# Side-chain changes in a minibinder against a NinX family phage protein

The starting design is a helical minibinder of 69 residues, modelled against a NinX family phage protein from Burkholderiales. All structures here are computed, and every statement about binding is derived from them rather than from experiment.

Target sequence: MRTAELTGELLDYWVARANGWTFGPQHKALECDVWRDADGQIVGTIPASAYRPSTDWALGGPIIERERLIIAAGNNYWAAIDTNPANGLIYEICEVGRHGCTGPTPLVAAMRVYVASKFGDVVEDVERAAQLDGGQGEGK

Starting binder: MSEKVKEILEKIKNMSEEERKKYAKELAEKMSDSTLLVILFLIRVEGGDSDFAKNFVALLKEAIREKHQ

Modelled complex:
Amino acid sequence: MRTAELTGELLDYWVARANGWTFGPQHKALECDVWRDADGQIVGTIPASAYRPSTDWALGGPIIERERLIIAAGNNYWAAIDTNPANGLIYEICEVGRHGCTGPTPLVAAMRVYVASKFGDVVEDVERAAQLDGGQGEGK
Amino acid sequence: MSEKVKEILEKIKNMSEEERKKYAKELAEKMSDSTLLVILFLIRVEGGDSDFAKNFVALLKEAIREKHQ
């Protein structure tokens, strides 16, 4: 799936993945899906479905600040631009969907380019991956 | 900023290659790197697949590169 086209729950999922989090195992006592770090510790918002950085400034704003993303208003759209030189030379920054993304809001544009900065312009189909895993989603 | 990008696109549409190159150098000298980055991205978005917009993006990138030599 094209990273620049991610929206809604799919976009929020890949933002959590870009943070280095994995989905599950389910919280035993609360019986809900959660995000976990590499050590298995619960991170972010509980339940996992409440982690919505693409619509919640309290969740997305720290990412914009930490990643030093440029936010700009376009003509009836918003743009977010990744300035991290480790992701490419500043003079290469005009490839839509890699170093810059657009969106209907500043948060959507920013979260798209954040995901692109970690995974590039294409991401794995989450529905197929979850289907093959079979574990955490079915334990709800 | 979107008005500035529209103005740039209208101007370059009718320019020769040499005129575009000169204009790109003028913009690169006049504007901050942050402003140039936004302009580059917005020209790419608003100019789409047009040959003149793609050509100007390349010229502007080169002018920025030369500025920092």

The binder's third helix lies across the target's strands. Its F41 sits among target A79, I81, V96, G100, C101 and T102, flanked by L37 against I81, I90 and I93, and V38 against A72. Binder L42, V45 and E46 gather around target Y77, and R44 touches C94. The fourth helix meets target Y91, E92 and C94, while S2 and K6 in the first reach the target's G74–N75 loop. Each mutant is compared with the working design, the best one so far.

## V38→W and F41→M

Predicted affinity is far lower with V38→W and F41→M, and the starting design stays. The mutant has no reliable placement on the target. Tryptophan may be too large beside target A72, and methionine lacks phenylalanine's flat ring, but their effects cannot be separated.

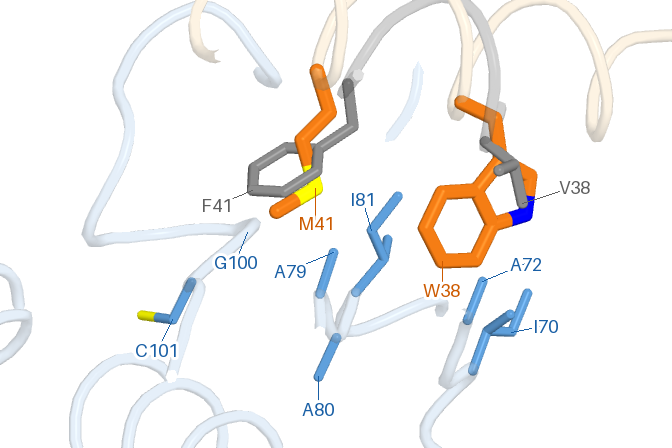
V38→W and F41→M near target A72, A79 and I81, with old side chains gray, new ones orange and target residues blue. Each close-up shows one of several predicted models, with close polar atoms joined by dashes; the text goes by what most predictions agree on, which may be fewer bonds.

## I64→V and H68→N

Changing I64→V and H68→N leaves predicted affinity about the same, and neither is kept. Both fourth-helix residues originally rest on target Y91. Valine still does, while asparagine only grazes it, suggesting that the histidine contact matters little.

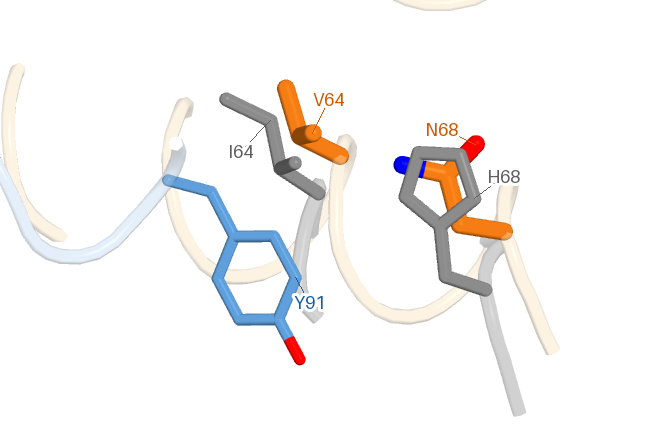
I64→V and H68→N beside target Y91.

## K6→H and F41→Q

The mutant with K6→H and F41→Q has lower predicted affinity and is dropped. H6 loses the contact with target N75, and Q41 retains only I81 and G100 of the ring's partners. A polar amide probably suits this largely nonpolar patch poorly, though the histidine may share the cost.

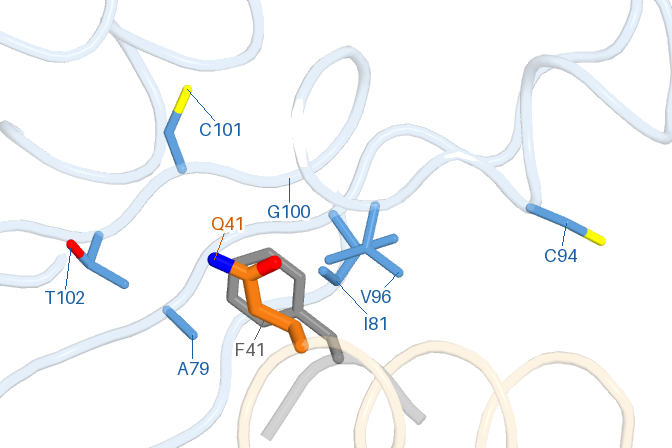
F41→Q among target A79, I81, V96 and G100.

## L37→V and I64→R

With L37→V and I64→R, predicted affinity is essentially unchanged, so the starting design remains. V37 keeps target I81 and I93 but loses I90. R64 moves from Y91 to I90, hydrogen-bonding to its backbone, and binder R65 loses its salt bridge to E92. These gains and losses may offset each other.

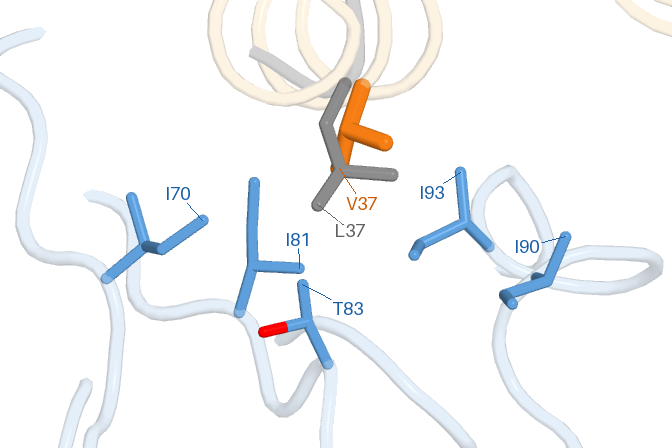
L37→V near target I81, I90 and I93.

## E46→D

E46→D gives higher predicted affinity and becomes the working design. Glutamate, on the third helix, hydrogen-bonds to target Y77 and the backbone of N75. Aspartate keeps the bond and packing with Y77 but gives up N75. The contacts alone do not explain the gain, although a shorter acid has less flexibility to lose on binding.

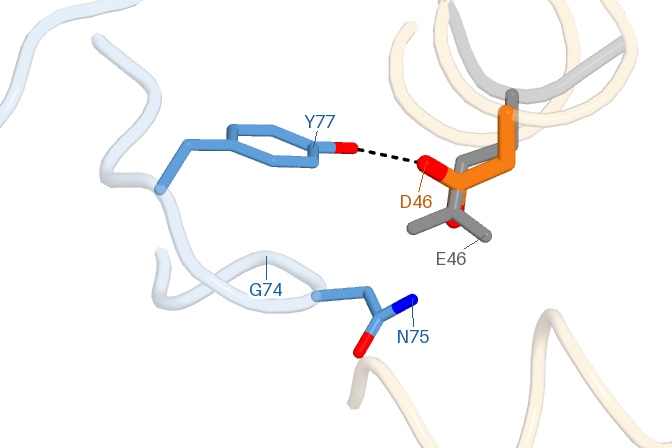
E46→D beside target N75 and Y77.

## V38→L

Predicted affinity is lower for V38→L, and valine stays. In the working design V38 touches target I81, whereas leucine reaches both I81 and A72. The added contact brings no benefit, perhaps because the longer side chain crowds the helix against the strands.

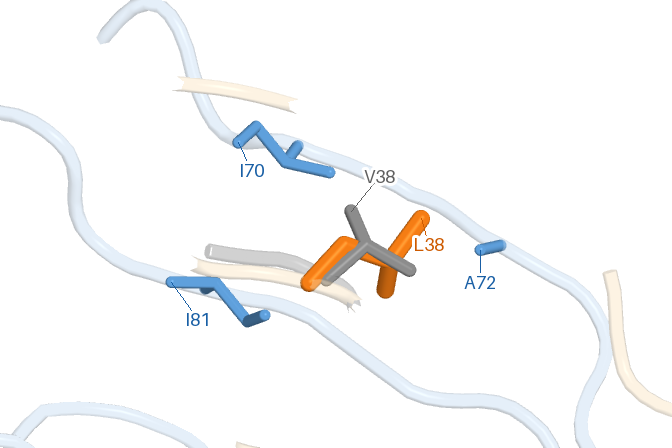
V38→L near target A72 and I81.

## L37→I

L37→I makes little difference to predicted affinity and is not adopted. Isoleucine holds target I81 and I90 but loses I93, while binder L40 picks up C94. This hydrophobic patch appears to accept either branching pattern.

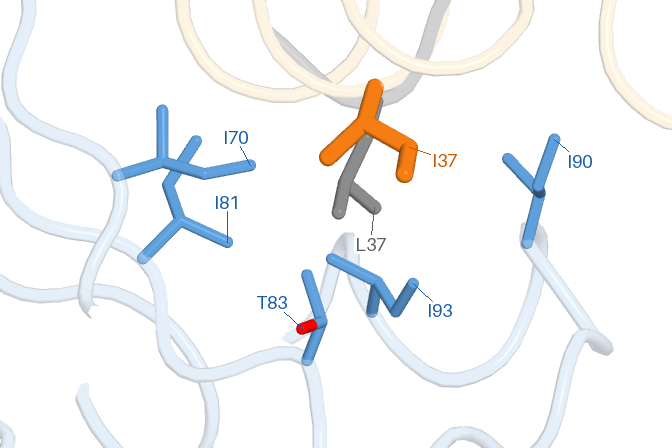
L37→I near target I81, I90 and I93.

## N14→S

Predicted affinity holds level with N14→S, so asparagine remains. Neither side chain at this first-helix position has a persistent target contact, consistent with a polar swap away from the interface.

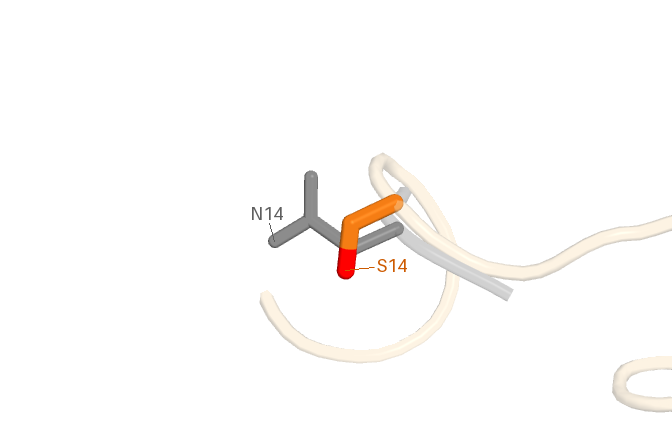
N14→S, with no target residue near enough to draw.

## F41→W and R65→A

Together, F41→W and R65→A give much lower predicted affinity and are discarded. Tryptophan keeps target I81 and G100 and reaches R98, but loses A79, V96, C101 and T102. The larger ring seems unable to settle where phenylalanine does. Alanine also gives up the packing of R65 on target Y91, which may contribute.

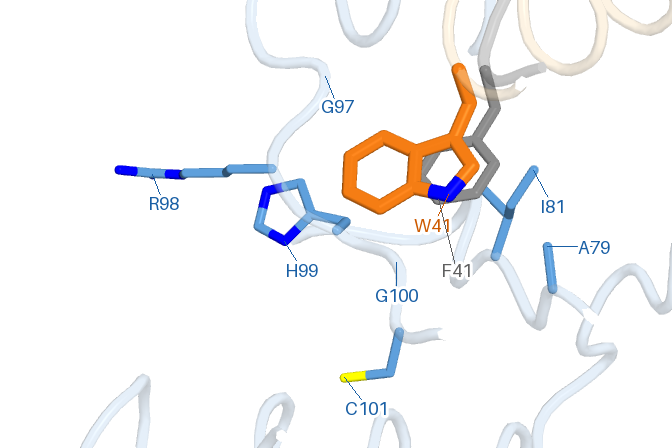
F41→W near target I81, R98 and G100.

## V38→D and H68→S

Predicted affinity is far lower after V38→D and H68→S, and neither is retained. No dependable binding arrangement emerges. H68 has no lasting target contact in the working design, so the likelier cause is aspartate, whose charge would be costly to bury beside target I81.

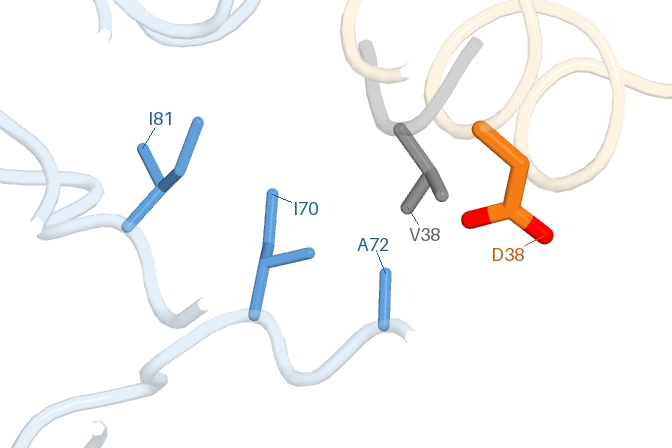
V38→D near target I70, A72 and I81.

## S2→Y and D46→Y

The pair S2→Y and D46→Y is set aside, with much lower predicted affinity. The model cannot place this mutant with confidence. S2 lies against target G74 and N75, and D46 bonds to Y77, so bulky rings may crowd this loop from either position.

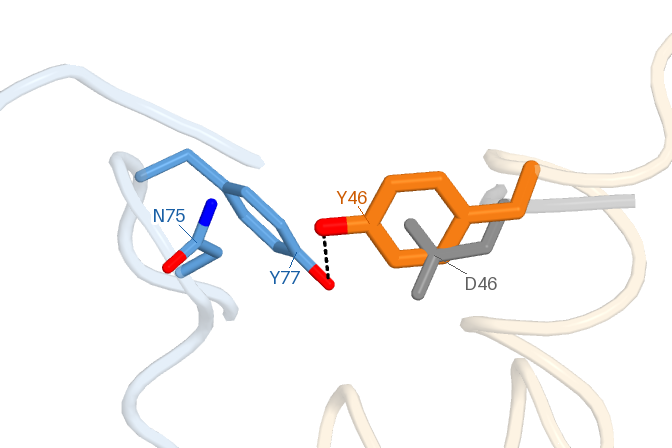
D46→Y beside target N75 and Y77.

## V45→N

V45→N results in lower predicted affinity, and valine is retained. Valine packs against target Y77 and T102. Asparagine adds a hydrogen bond to Y77 but loses T102, and binder F41 loses V96. The new bond apparently does not repay the lost nonpolar packing.

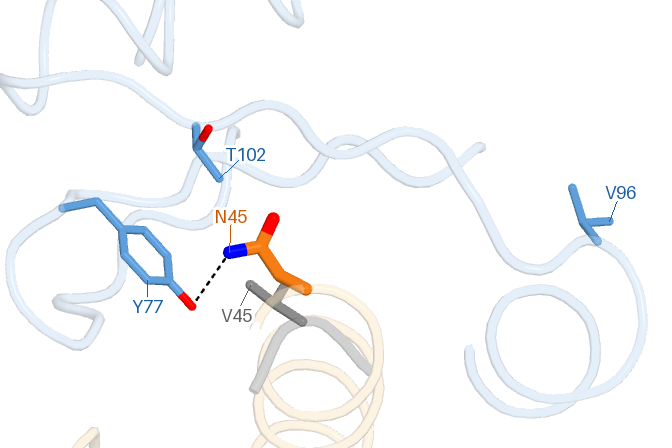
V45→N among target Y77, V96 and T102.

## K61→M and R65→L

With K61→M and R65→L, predicted affinity is lower and the working design stands. Methionine preserves lysine's contacts with target Y91 and C94, but leucine leaves Y91 and only brushes I90. Removing positive charge near target E92 could also matter, though neither change is tested alone.

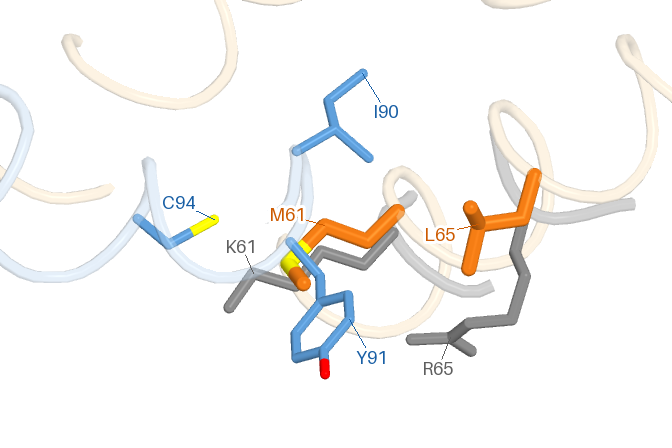
K61→M and R65→L near target I90, Y91 and C94.

## S2→A and R44→K

Predicted affinity is higher with S2→A and R44→K, and both enter the working design. Alanine keeps serine's contacts with target G74 and N75. Lysine preserves the hydrogen bond that arginine now makes to the C94 backbone and adds packing on V96. Binder L37 and L40 also gain Y91, while K6 loses N75. The third helix may sit more snugly, but neither change can be credited alone.

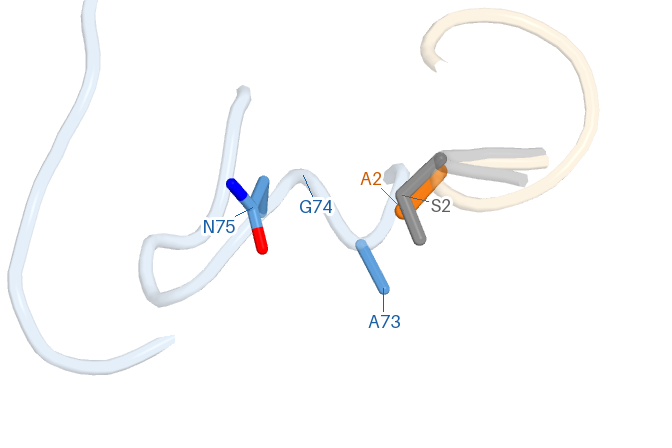
S2→A beside target G74 and N75.

## L42→F and R65→L

L42→F with R65→L gives far lower predicted affinity, and both are dropped. L42 touches only target Y77, whereas phenylalanine also meets A72, A73, G74 and A79, which may reflect crowding. L65 trades the current salt bridge with target E92 for packing on Y91. Either change could be responsible.

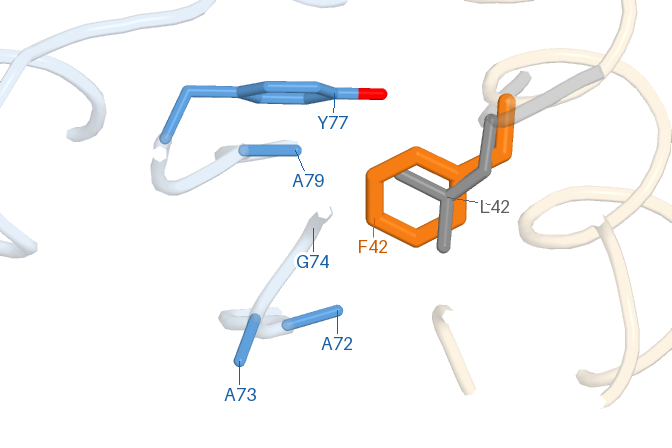
L42→F among target A72, G74, Y77 and A79.

## A2→L and F41→L

Much lower predicted affinity follows A2→L and F41→L, leaving the working design as it is. L2 still touches target G74 and N75, but L41 loses A79, C101 and T102. Binder L37 and L40 also lose Y91. Hydrophobicity alone seems insufficient at position 41, although the bulkier L2 may play a part.

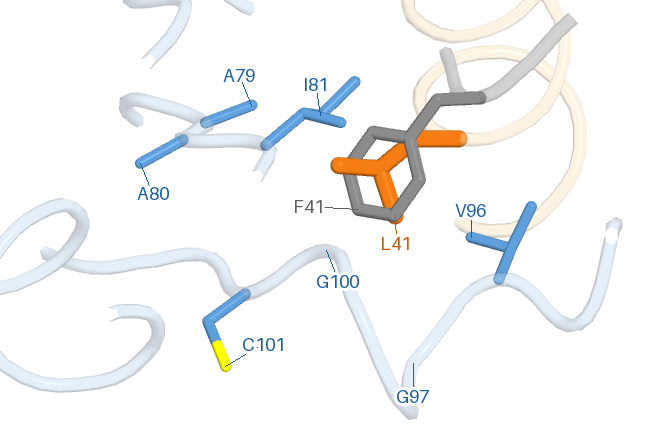
F41→L among target A79, I81, V96 and G100.

## M31→Y and L37→I

Combining M31→Y and L37→I gives higher predicted affinity, and both are carried forward. Neither residue at loop position 31 contacts the target consistently. I37 keeps target I81, I90 and Y91 but loses C94, and binder K61 gains E92. L37→I alone was neutral in an earlier background, so tyrosine or the combination may matter, but the contacts do not show how.

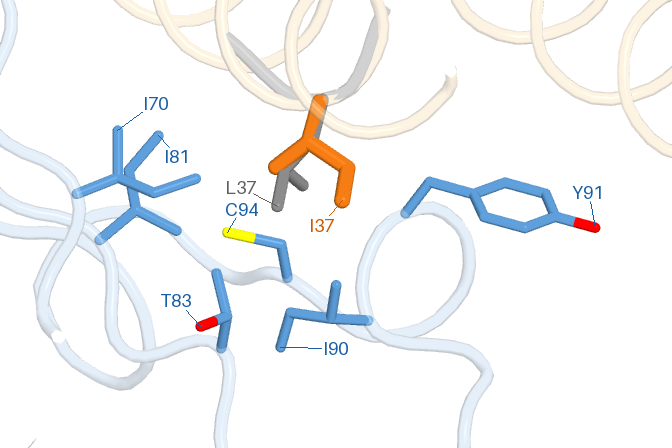
L37→I near target I81, I90 and Y91.

## F41→P and L42→H

Predicted affinity is far lower for F41→P and L42→H, and neither is kept. The complex has no well-defined arrangement. Proline removes the central ring and probably distorts the third helix, while histidine puts a polar group where leucine rests on target Y77.

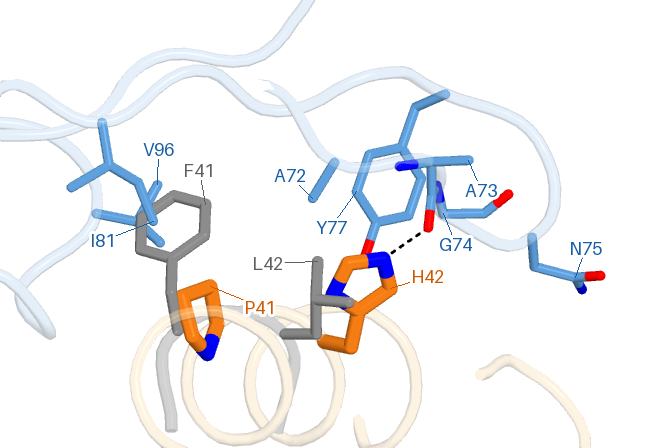
F41→P and L42→H near target A72, Y77, I81 and V96.

## The final design

The best design carries S2→A, M31→Y, L37→I, R44→K and E46→D. Its predicted affinity is far higher than that of the starting design, and its interface is modelled with confidence.

Final binder: MAEKVKEILEKIKNMSEEERKKYAKELAEKYSDSTLIVILFLIKVDGGDSDFAKNFVALLKEAIREKHQ

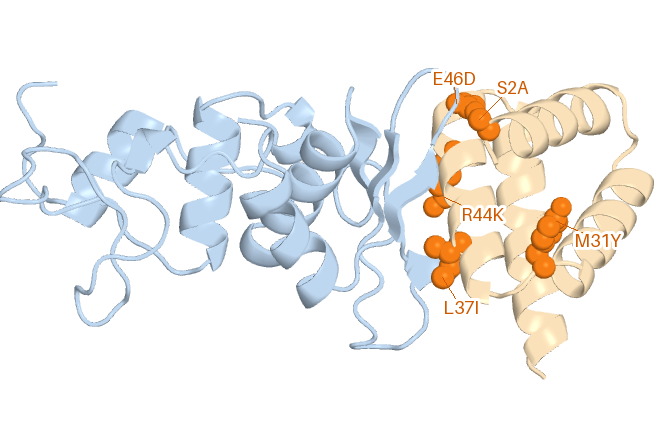
The final complex, with the target pale blue, the binder pale orange and side chains that differ from the start as orange spheres.

## What the target wants from a binder

The predictions favor a helix that seats phenylalanine at binder position 41 among target A79, I81, V96 and G100–T102. Every mutant replacing it has lower predicted affinity, although each also carries another change. Around it they favor modest aliphatic side chains: isoleucine or leucine at 37, valine at 38 and 45, and leucine at 42. Extra bulk at 38 or 42 and polar groups at 38, 42 or 45 are best avoided, even when they add contacts.

At the margins, the favored design has aspartate at 46 bonding to target Y77, lysine at 44 reaching the C94 backbone and V96, and a small residue at 2 beside G74. K61 and R65 face E92, though the salt bridge can be lost without a net predicted cost. Tyrosine at 31 accompanies a gain without a clear interface role, while positions 14, 64 and 68 appear tolerant of the conservative changes tried.